# A nanobody against a Leucobacter OB domain

The target was a transport-associated OB type 2 domain-containing protein from a Leucobacter species, possibly just one domain of it. The site spanned several strands, the adjoining loops and a short helix. All structures and binding changes here came from a computational model of the interface, not from measurement.

Target: MATFAGDGNLFPVTHARPGSGGTVVATPIGNFESTMQVDSPSTVLVRPEDVQIVERHAGIESRVRSTFYYGATLEVELELGEVVVHATTAGTRAEQIAAGDLVGIRVAPDNVILLSGEGS

Starting nanobody: QVQLQESGGGLVQAGDSLRLSCAASGRTSSINKMGWFRQAPGKEREFVAASSLSPYYADSVKGRFTISRNNAKNTVYLQMNSLKPEDTAVYYCVAGVNFIVEADLEDGFGVYWGQGTQVTVSS

The two are predicted to dock like this:
Amino acid sequence: MATFAGDGNLFPVTHARPGSGGTVVATPIGNFESTMQVDSPSTVLVRPEDVQIVERHAGIESRVRSTFYYGATLEVELELGEVVVHATTAGTRAEQIAAGDLVGIRVAPDNVILLSGEGS
Amino acid sequence: QVQLQESGGGLVQAGDSLRLSCAASGRTSSINKMGWFRQAPGKEREFVAASSLSPYYADSVKGRFTISRNNAKNTVYLQMNSLKPEDTAVYYCVAGVNFIVEADLEDGFGVYWGQGTQVTVSS
Repeated sequence: MATFAGDGNLFPVTHARPGSGGTVVATPIGNFESTMQVDSPSTVLVRPEDVQIVERHAGIESRVRSTFYYGATLEVELELGEVVVHATTAGTRAEQIAAGDLVGIRVAPDNVILLSGEGS
Repeated sequence: QVQLQESGGGLVQAGDSLRLSCAASGRTSSINKMGWFRQAPGKEREFVAASSLSPYYADSVKGRFTISRNNAKNTVYLQMNSLKPEDTAVYYCVAGVNFIVEADLEDGFGVYWGQGTQVTVSS
């Protein structure tokens, strides 16, 4: 179950393995690659500004639930099954992104943050 | 652990139709997306069709191929009409949580592949 915790999208890690440049993790919305080397990651953290909205099949497939235009920025809510992902992108994209659209999401490996253990 | 079993391949003539089936078994509750790739001799594996939020097709098969899914049976079908010699390939079923069509997909890590079924279209 993934949640949005103020300043980030949180996804539980269901499985992890070493990758060529870090760690590959499986989550309820799909796989992510991270440049972090973490033995037992429990959670993926992705900031909204690090969620790239791309062509539907070039990323993890999602549906735009809503958009909120703030001038310089556009905030986008994306549905992936029962999970909602929050993205922040340039306000100029308001003309290209509308509720109901099918899009893809992508996150650069440097921006996939892996958390492990409790606390901290 | 998900196993995929394809069926329905064969030898047909140009213009004929075939219907491929792929049944998923095992831990299927996490599968949100199923689809088909194909690989012709000497070529790289290429995307054909996928079914998730809605059907999606490669340009080369649009209008000729139809993907459908029976969720109760965890089975995906590919209806291939107006077959051409260029459609000759091994057709692979793929299933997973939300695999990315344009990515290099790794078997056994949330994305699962069938063994393939041969489709041969003679001119």

Numbering is sequential along each chain, without an antibody scheme. Each mutant was built on the running best, initially the starting nanobody.

## Target E61 and the neighbouring strands

The first mutant combined S52R and G108D. It was predicted to bind more strongly than the start, and both mutations were kept. In CDR2, S52 had hydrogen-bonded to target E61; arginine made a salt bridge with it and a hydrogen bond to its backbone. In CDR3, D108 packed and hydrogen-bonded against target N31, where glycine had made no steady contact. Either gain may have outweighed the loss of binder E106's salt bridge to target R17.

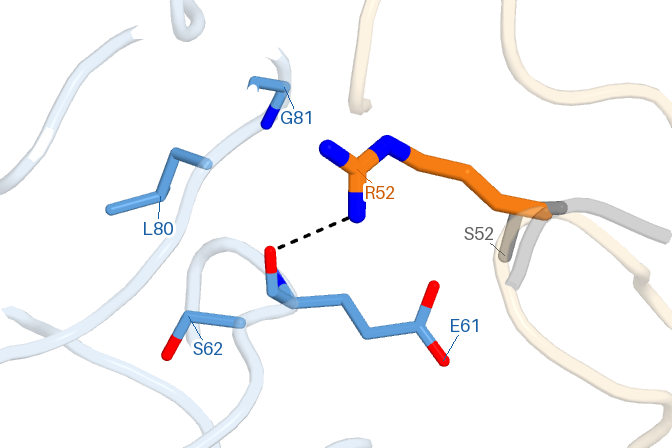
S52R near target E61 and S62, with the old side chain gray, the new one orange and target residues blue. Each close-up shows one of several predicted models, with close polar atoms joined by dashes; the discussion ignores those that don't recur across predictions.

In silico, S54Y with F109Q lowered affinity sharply, leaving no reliable pose. S54 had hydrogen-bonded to target R56, while F109 lay across target H15–R17 and V24–A26, with a backbone hydrogen bond to N31. Polar glutamine probably suited that patch poorly, although the bulky tyrosine could also have contributed.

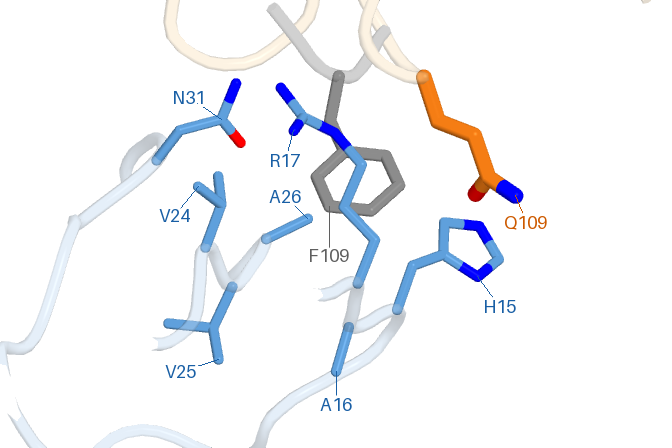
F109Q laid onto the earlier pose, beside target H15–R17, V24–A26 and N31.

I100V and G110N gave a likely better binder, which became the running best. Valine covered target A58, G59 and I60 just as isoleucine had, and N110 brushed target H15 and A26, where glycine had no steady contact. Such small differences did not clearly explain the gain.

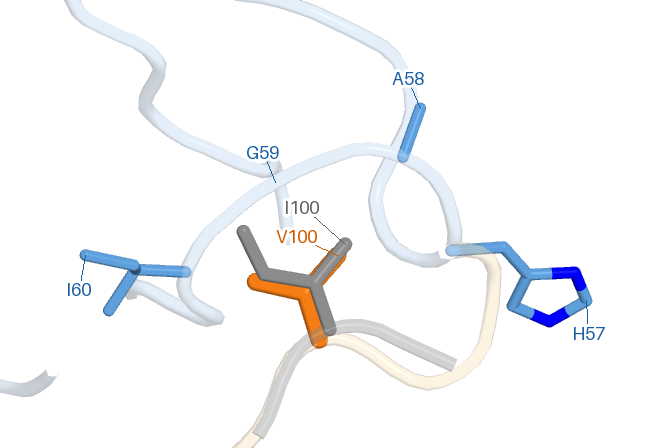
I100V beside target A58, G59 and I60.

## The short helix and its flanks

S54N with V100S was predicted to bind far more weakly than the running best, and could not be placed with confidence. Serine at 100 put a hydroxyl where valine had met the largely nonpolar target A58–I60 stretch. Asparagine at 54 may also have upset the hydrogen bonds to target R56.

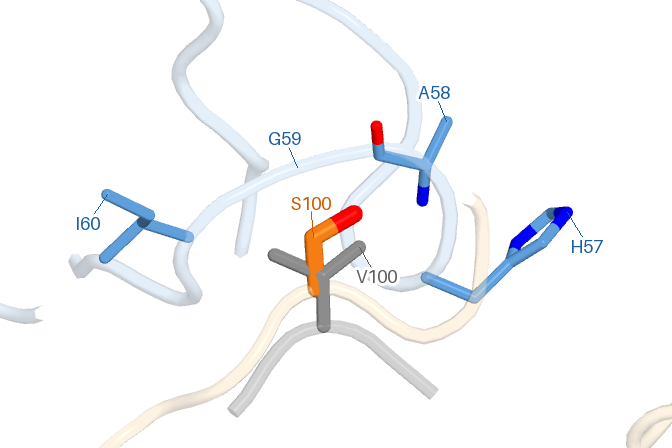
V100S beside target H57–I60.

In the model, Y56Q with V97L caused a large drop in affinity and gave no convincing complex. Binder Y56 had rested on target R56 and H57, while V97 only grazed target T27, P28 and G30. Glutamine may have offered too little nonpolar surface, or leucine may have been awkward to accommodate.

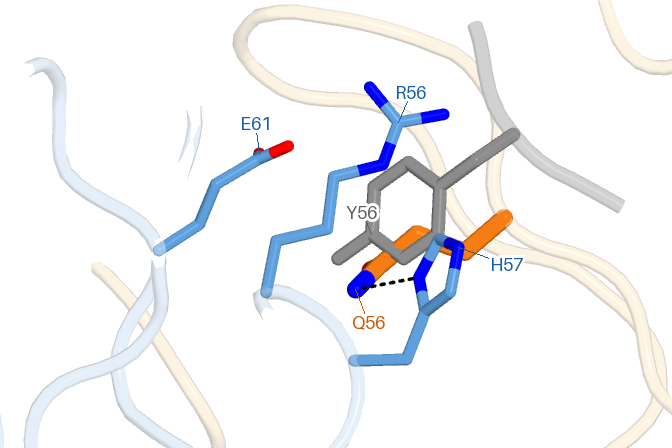
Y56Q beside target R56, H57 and E61.

R52S and Y56L made a likely stronger binder, and both were carried forward. Leucine kept the packing on target R56 and H57, so a ring was unnecessary there. The restored serine hydrogen-bonded to target E61, and binder K33 regained the salt bridge to E61 it had made at the start, perhaps because arginine no longer competed for it. Binder F47 and the backbone of Y57 also engaged target H57, while binder L53 and N98 lost hydrogen bonds to the E61 backbone.

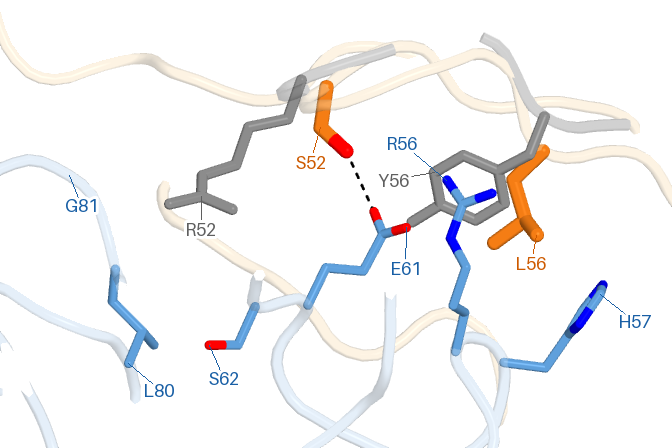
Y56L and R52S near target R56, H57, E61 and S62.

The mutant carrying K33R and V101T was expected to bind much more weakly, with no dependable pose. K33, in CDR1, had paired with target E61, and V101 had packed on target H57. Arginine preserved charge and threonine preserved shape, so the salt bridge's geometry or the valine's nonpolar character may have mattered.

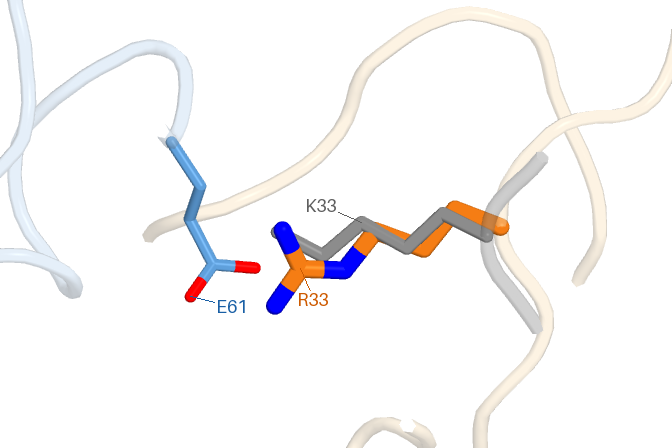
K33R laid onto the earlier pose, beside target E61.

In silico, S54E with L56Y reduced affinity greatly. E54 kept the backbone hydrogen bond to target R56 but lost serine's other bond to it, instead forming a salt bridge with target R63 and packing on L102. Tyrosine covered the same residues as leucine. Elsewhere, binder F47 and Y57 let go of target H57, and D108 lost its packing on target N31. Those losses plausibly outweighed the new salt bridge.

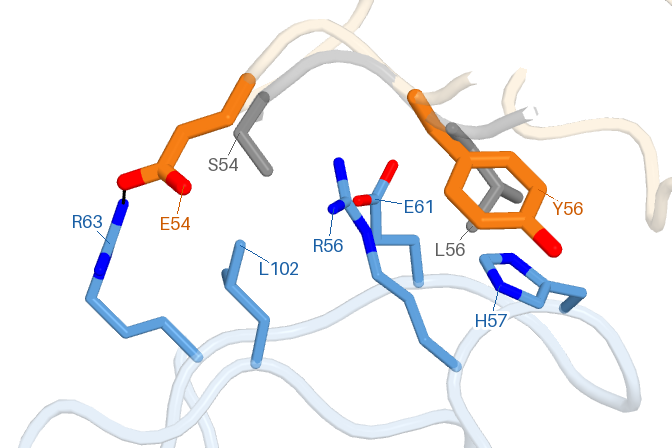
S54E and L56Y near target R56, H57, R63 and L102.

## CDR3 and the rim of the site

A103G and D107K yielded a likely better binder and were both retained. Position 103 had no steady contact before or after. D107 had made a backbone hydrogen bond to target R17, whereas lysine only skimmed target R17, S20 and V24. The contacts offered no explanation for the improvement.

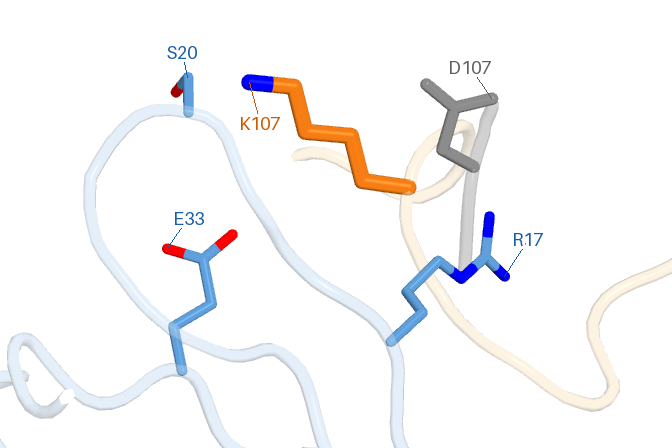
D107K near target R17, S20 and E33.

E102T with N110Y was predicted to bind far more weakly than the running best, and found no credible pose. E102 had sat near the like charge of target E55, but it also packed on target H57 and A58 and shared a backbone hydrogen bond with H57. Branched threonine may have disturbed that fit, or tyrosine may have crowded target H15 and A26, which N110 had touched lightly.

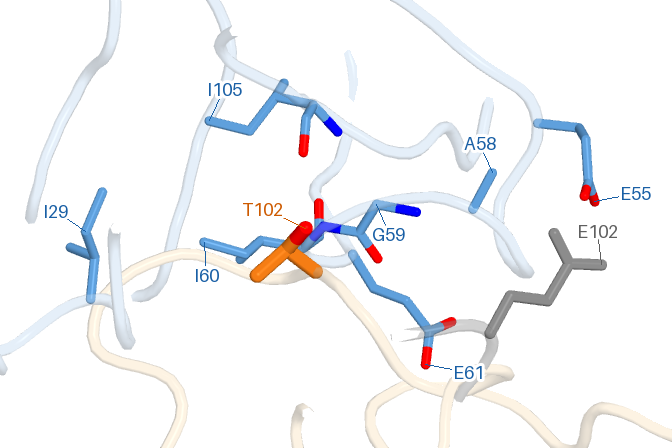
E102T laid onto the earlier pose, near target E55 and A58–E61.

Computed affinity was essentially unchanged by S54R with K107R, and neither was adopted. R54 kept the backbone hydrogen bond to target R56 and traded serine's other bond for packing on target L102. R107 replaced lysine's glancing contacts with a backbone hydrogen bond to target R17. Position 54 could therefore accept a long side chain, at least in this pairing.

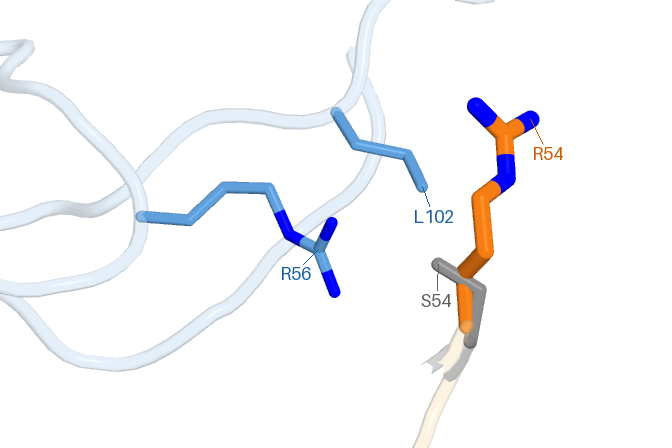
S54R beside target R56 and L102.

A58L and N98F gave a likely much poorer binder, whose placement was uncertain. Binder A58 had only grazed target H57, while N98 had packed on target I29 and I60 and hydrogen-bonded to the I29 backbone. Phenylalanine's side chain cannot make such a bond, and both mutations added bulk that may not have fitted.

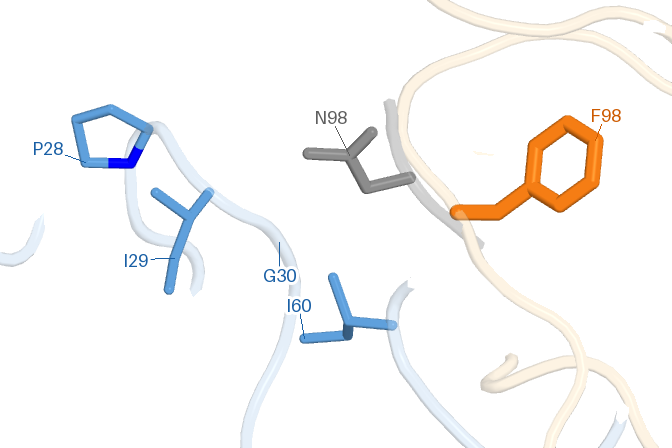
N98F laid onto the earlier pose, near target P28–G30 and I60.

## Around target E61, H57 and N31

K33S with D108G was predicted to bind much more weakly, with no trustworthy pose. Serine removed the charge that paired with target E61, and glycine removed the packing on target N31. Since the starting design had docked with G108, the lost salt bridge was the likelier cause.

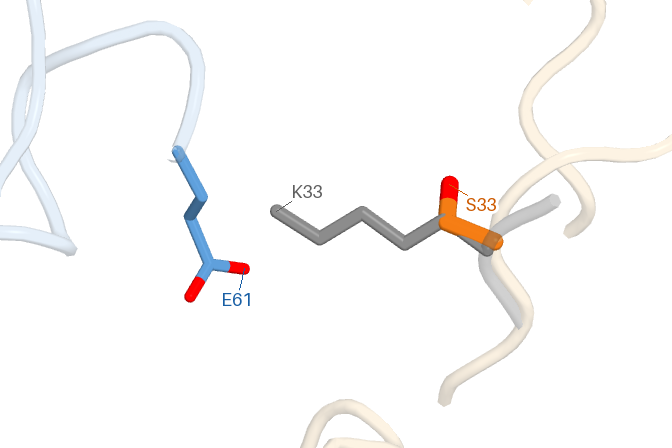
K33S laid onto the earlier pose, beside target E61.

In the model, P55I with V101E lowered affinity steeply, and the docking became unreliable. P55 had lightly touched target R56, though its ring may also have shaped CDR2. Glutamate put a charge where V101 had packed on target H57. Together with the V101T mutant, this suggested a preference for a nonpolar residue at 101.

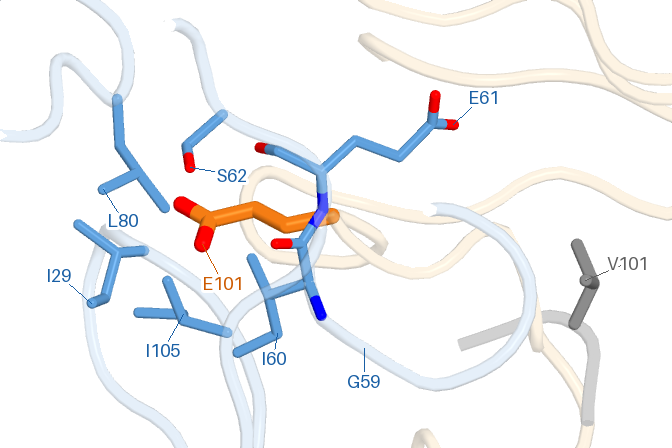
V101E laid onto the earlier pose, near target I29 and G59–S62.

K33R and L53K made a likely far weaker binder, without a well-defined complex. L53 had packed on target E61, S62 and L102, a surface that probably suited charged lysine less well. However, K33R again altered the partner of target E61, and could alone have accounted for the loss.

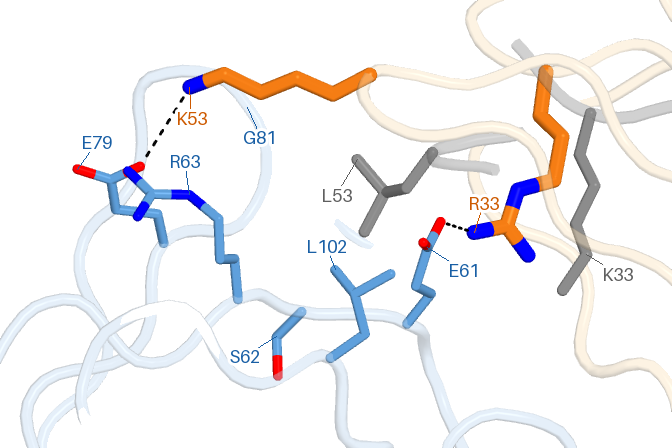
L53K and K33R near target E61–R63 and L102.

L53A with N110S was expected to bind far more weakly than the running best, and settled into no clear pose. Alanine was probably too short to cover target E61, S62 and L102. N110 had only brushed target H15 and A26, making the serine a less obvious cause.

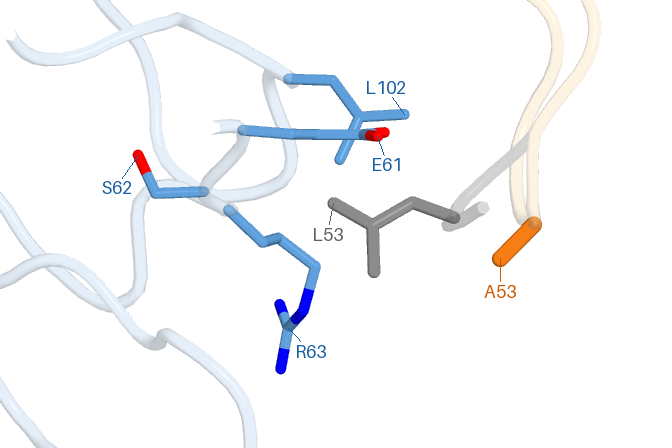
L53A beside target E61–R63 and L102.

In silico, P55A with D108N left affinity about the same, so the running best stood. Alanine grazed target R56 as proline had, and asparagine packed on target N31 as aspartate had. Neither the proline ring nor the negative charge appeared essential.

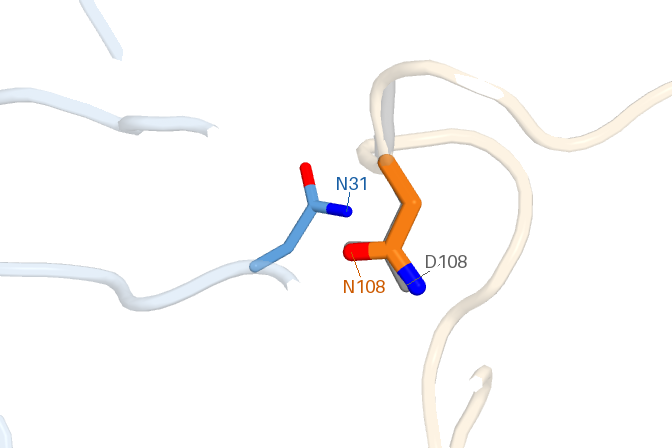
D108N beside target N31.

L53Y and F109L gave a binder likely on par with the running best, and were not kept. Y53 preserved leucine's packing and added hydrogen bonds to the backbone of target E79 and G81. L109 covered the same strand patch as phenylalanine and retained the backbone bond to target N31. Binder K107 gained a salt bridge to target E33, while E102 lost its packing on target A58. The extra polar contacts brought no net predicted gain.

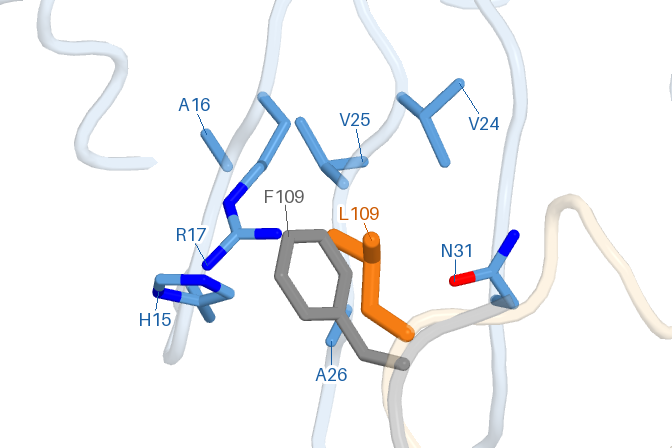
F109L beside target H15–R17, V24–A26 and N31.

## The interface as a whole

The best design carried Y56L, I100V, A103G, D107K, G108D and G110N. It had a confidently modelled interface and was predicted to bind far more strongly than the start.

Final nanobody: QVQLQESGGGLVQAGDSLRLSCAASGRTSSINKMGWFRQAPGKEREFVAASSLSPLYADSVKGRFTISRNNAKNTVYLQMNSLKPEDTAVYYCVAGVNFVVEGDLEKDFNVYWGQGTQVTVSS

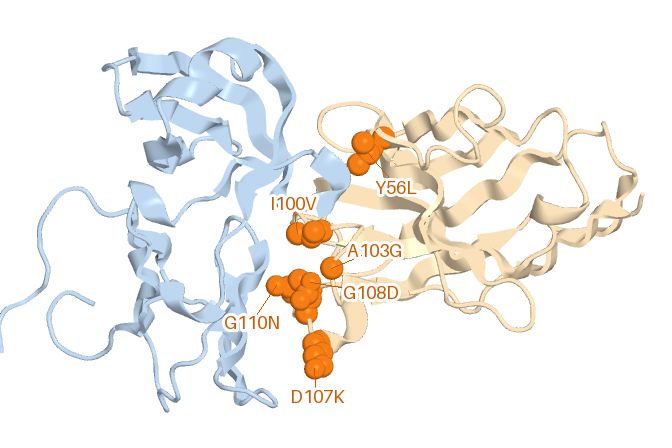
The final complex, with the target pale blue, the binder pale orange and side chains differing from the start as orange spheres.

Because mutations came in pairs, preferences at individual positions remained inferences. Around target E61, the predictions favored binder K33 for the salt bridge, S52 for a hydrogen bond, and a substantial hydrophobic residue, leucine or tyrosine, at 53. Along target R56–I60, they favored hydrogen bonding from binder S54, though arginine was tolerated, and nonpolar packing from L56, V100 and V101. Binder F47, Y57 and E102 helped enclose target H57, and N98 held target I29. The strand patch suited phenylalanine or leucine at binder position 109, with aspartate or asparagine at 108 against target N31.

The predictions argued against replacing binder K33, making positions 100, 101 or 109 polar, shrinking 53, enlarging 98, or adding a salt bridge at the expense of the contacts around target H57.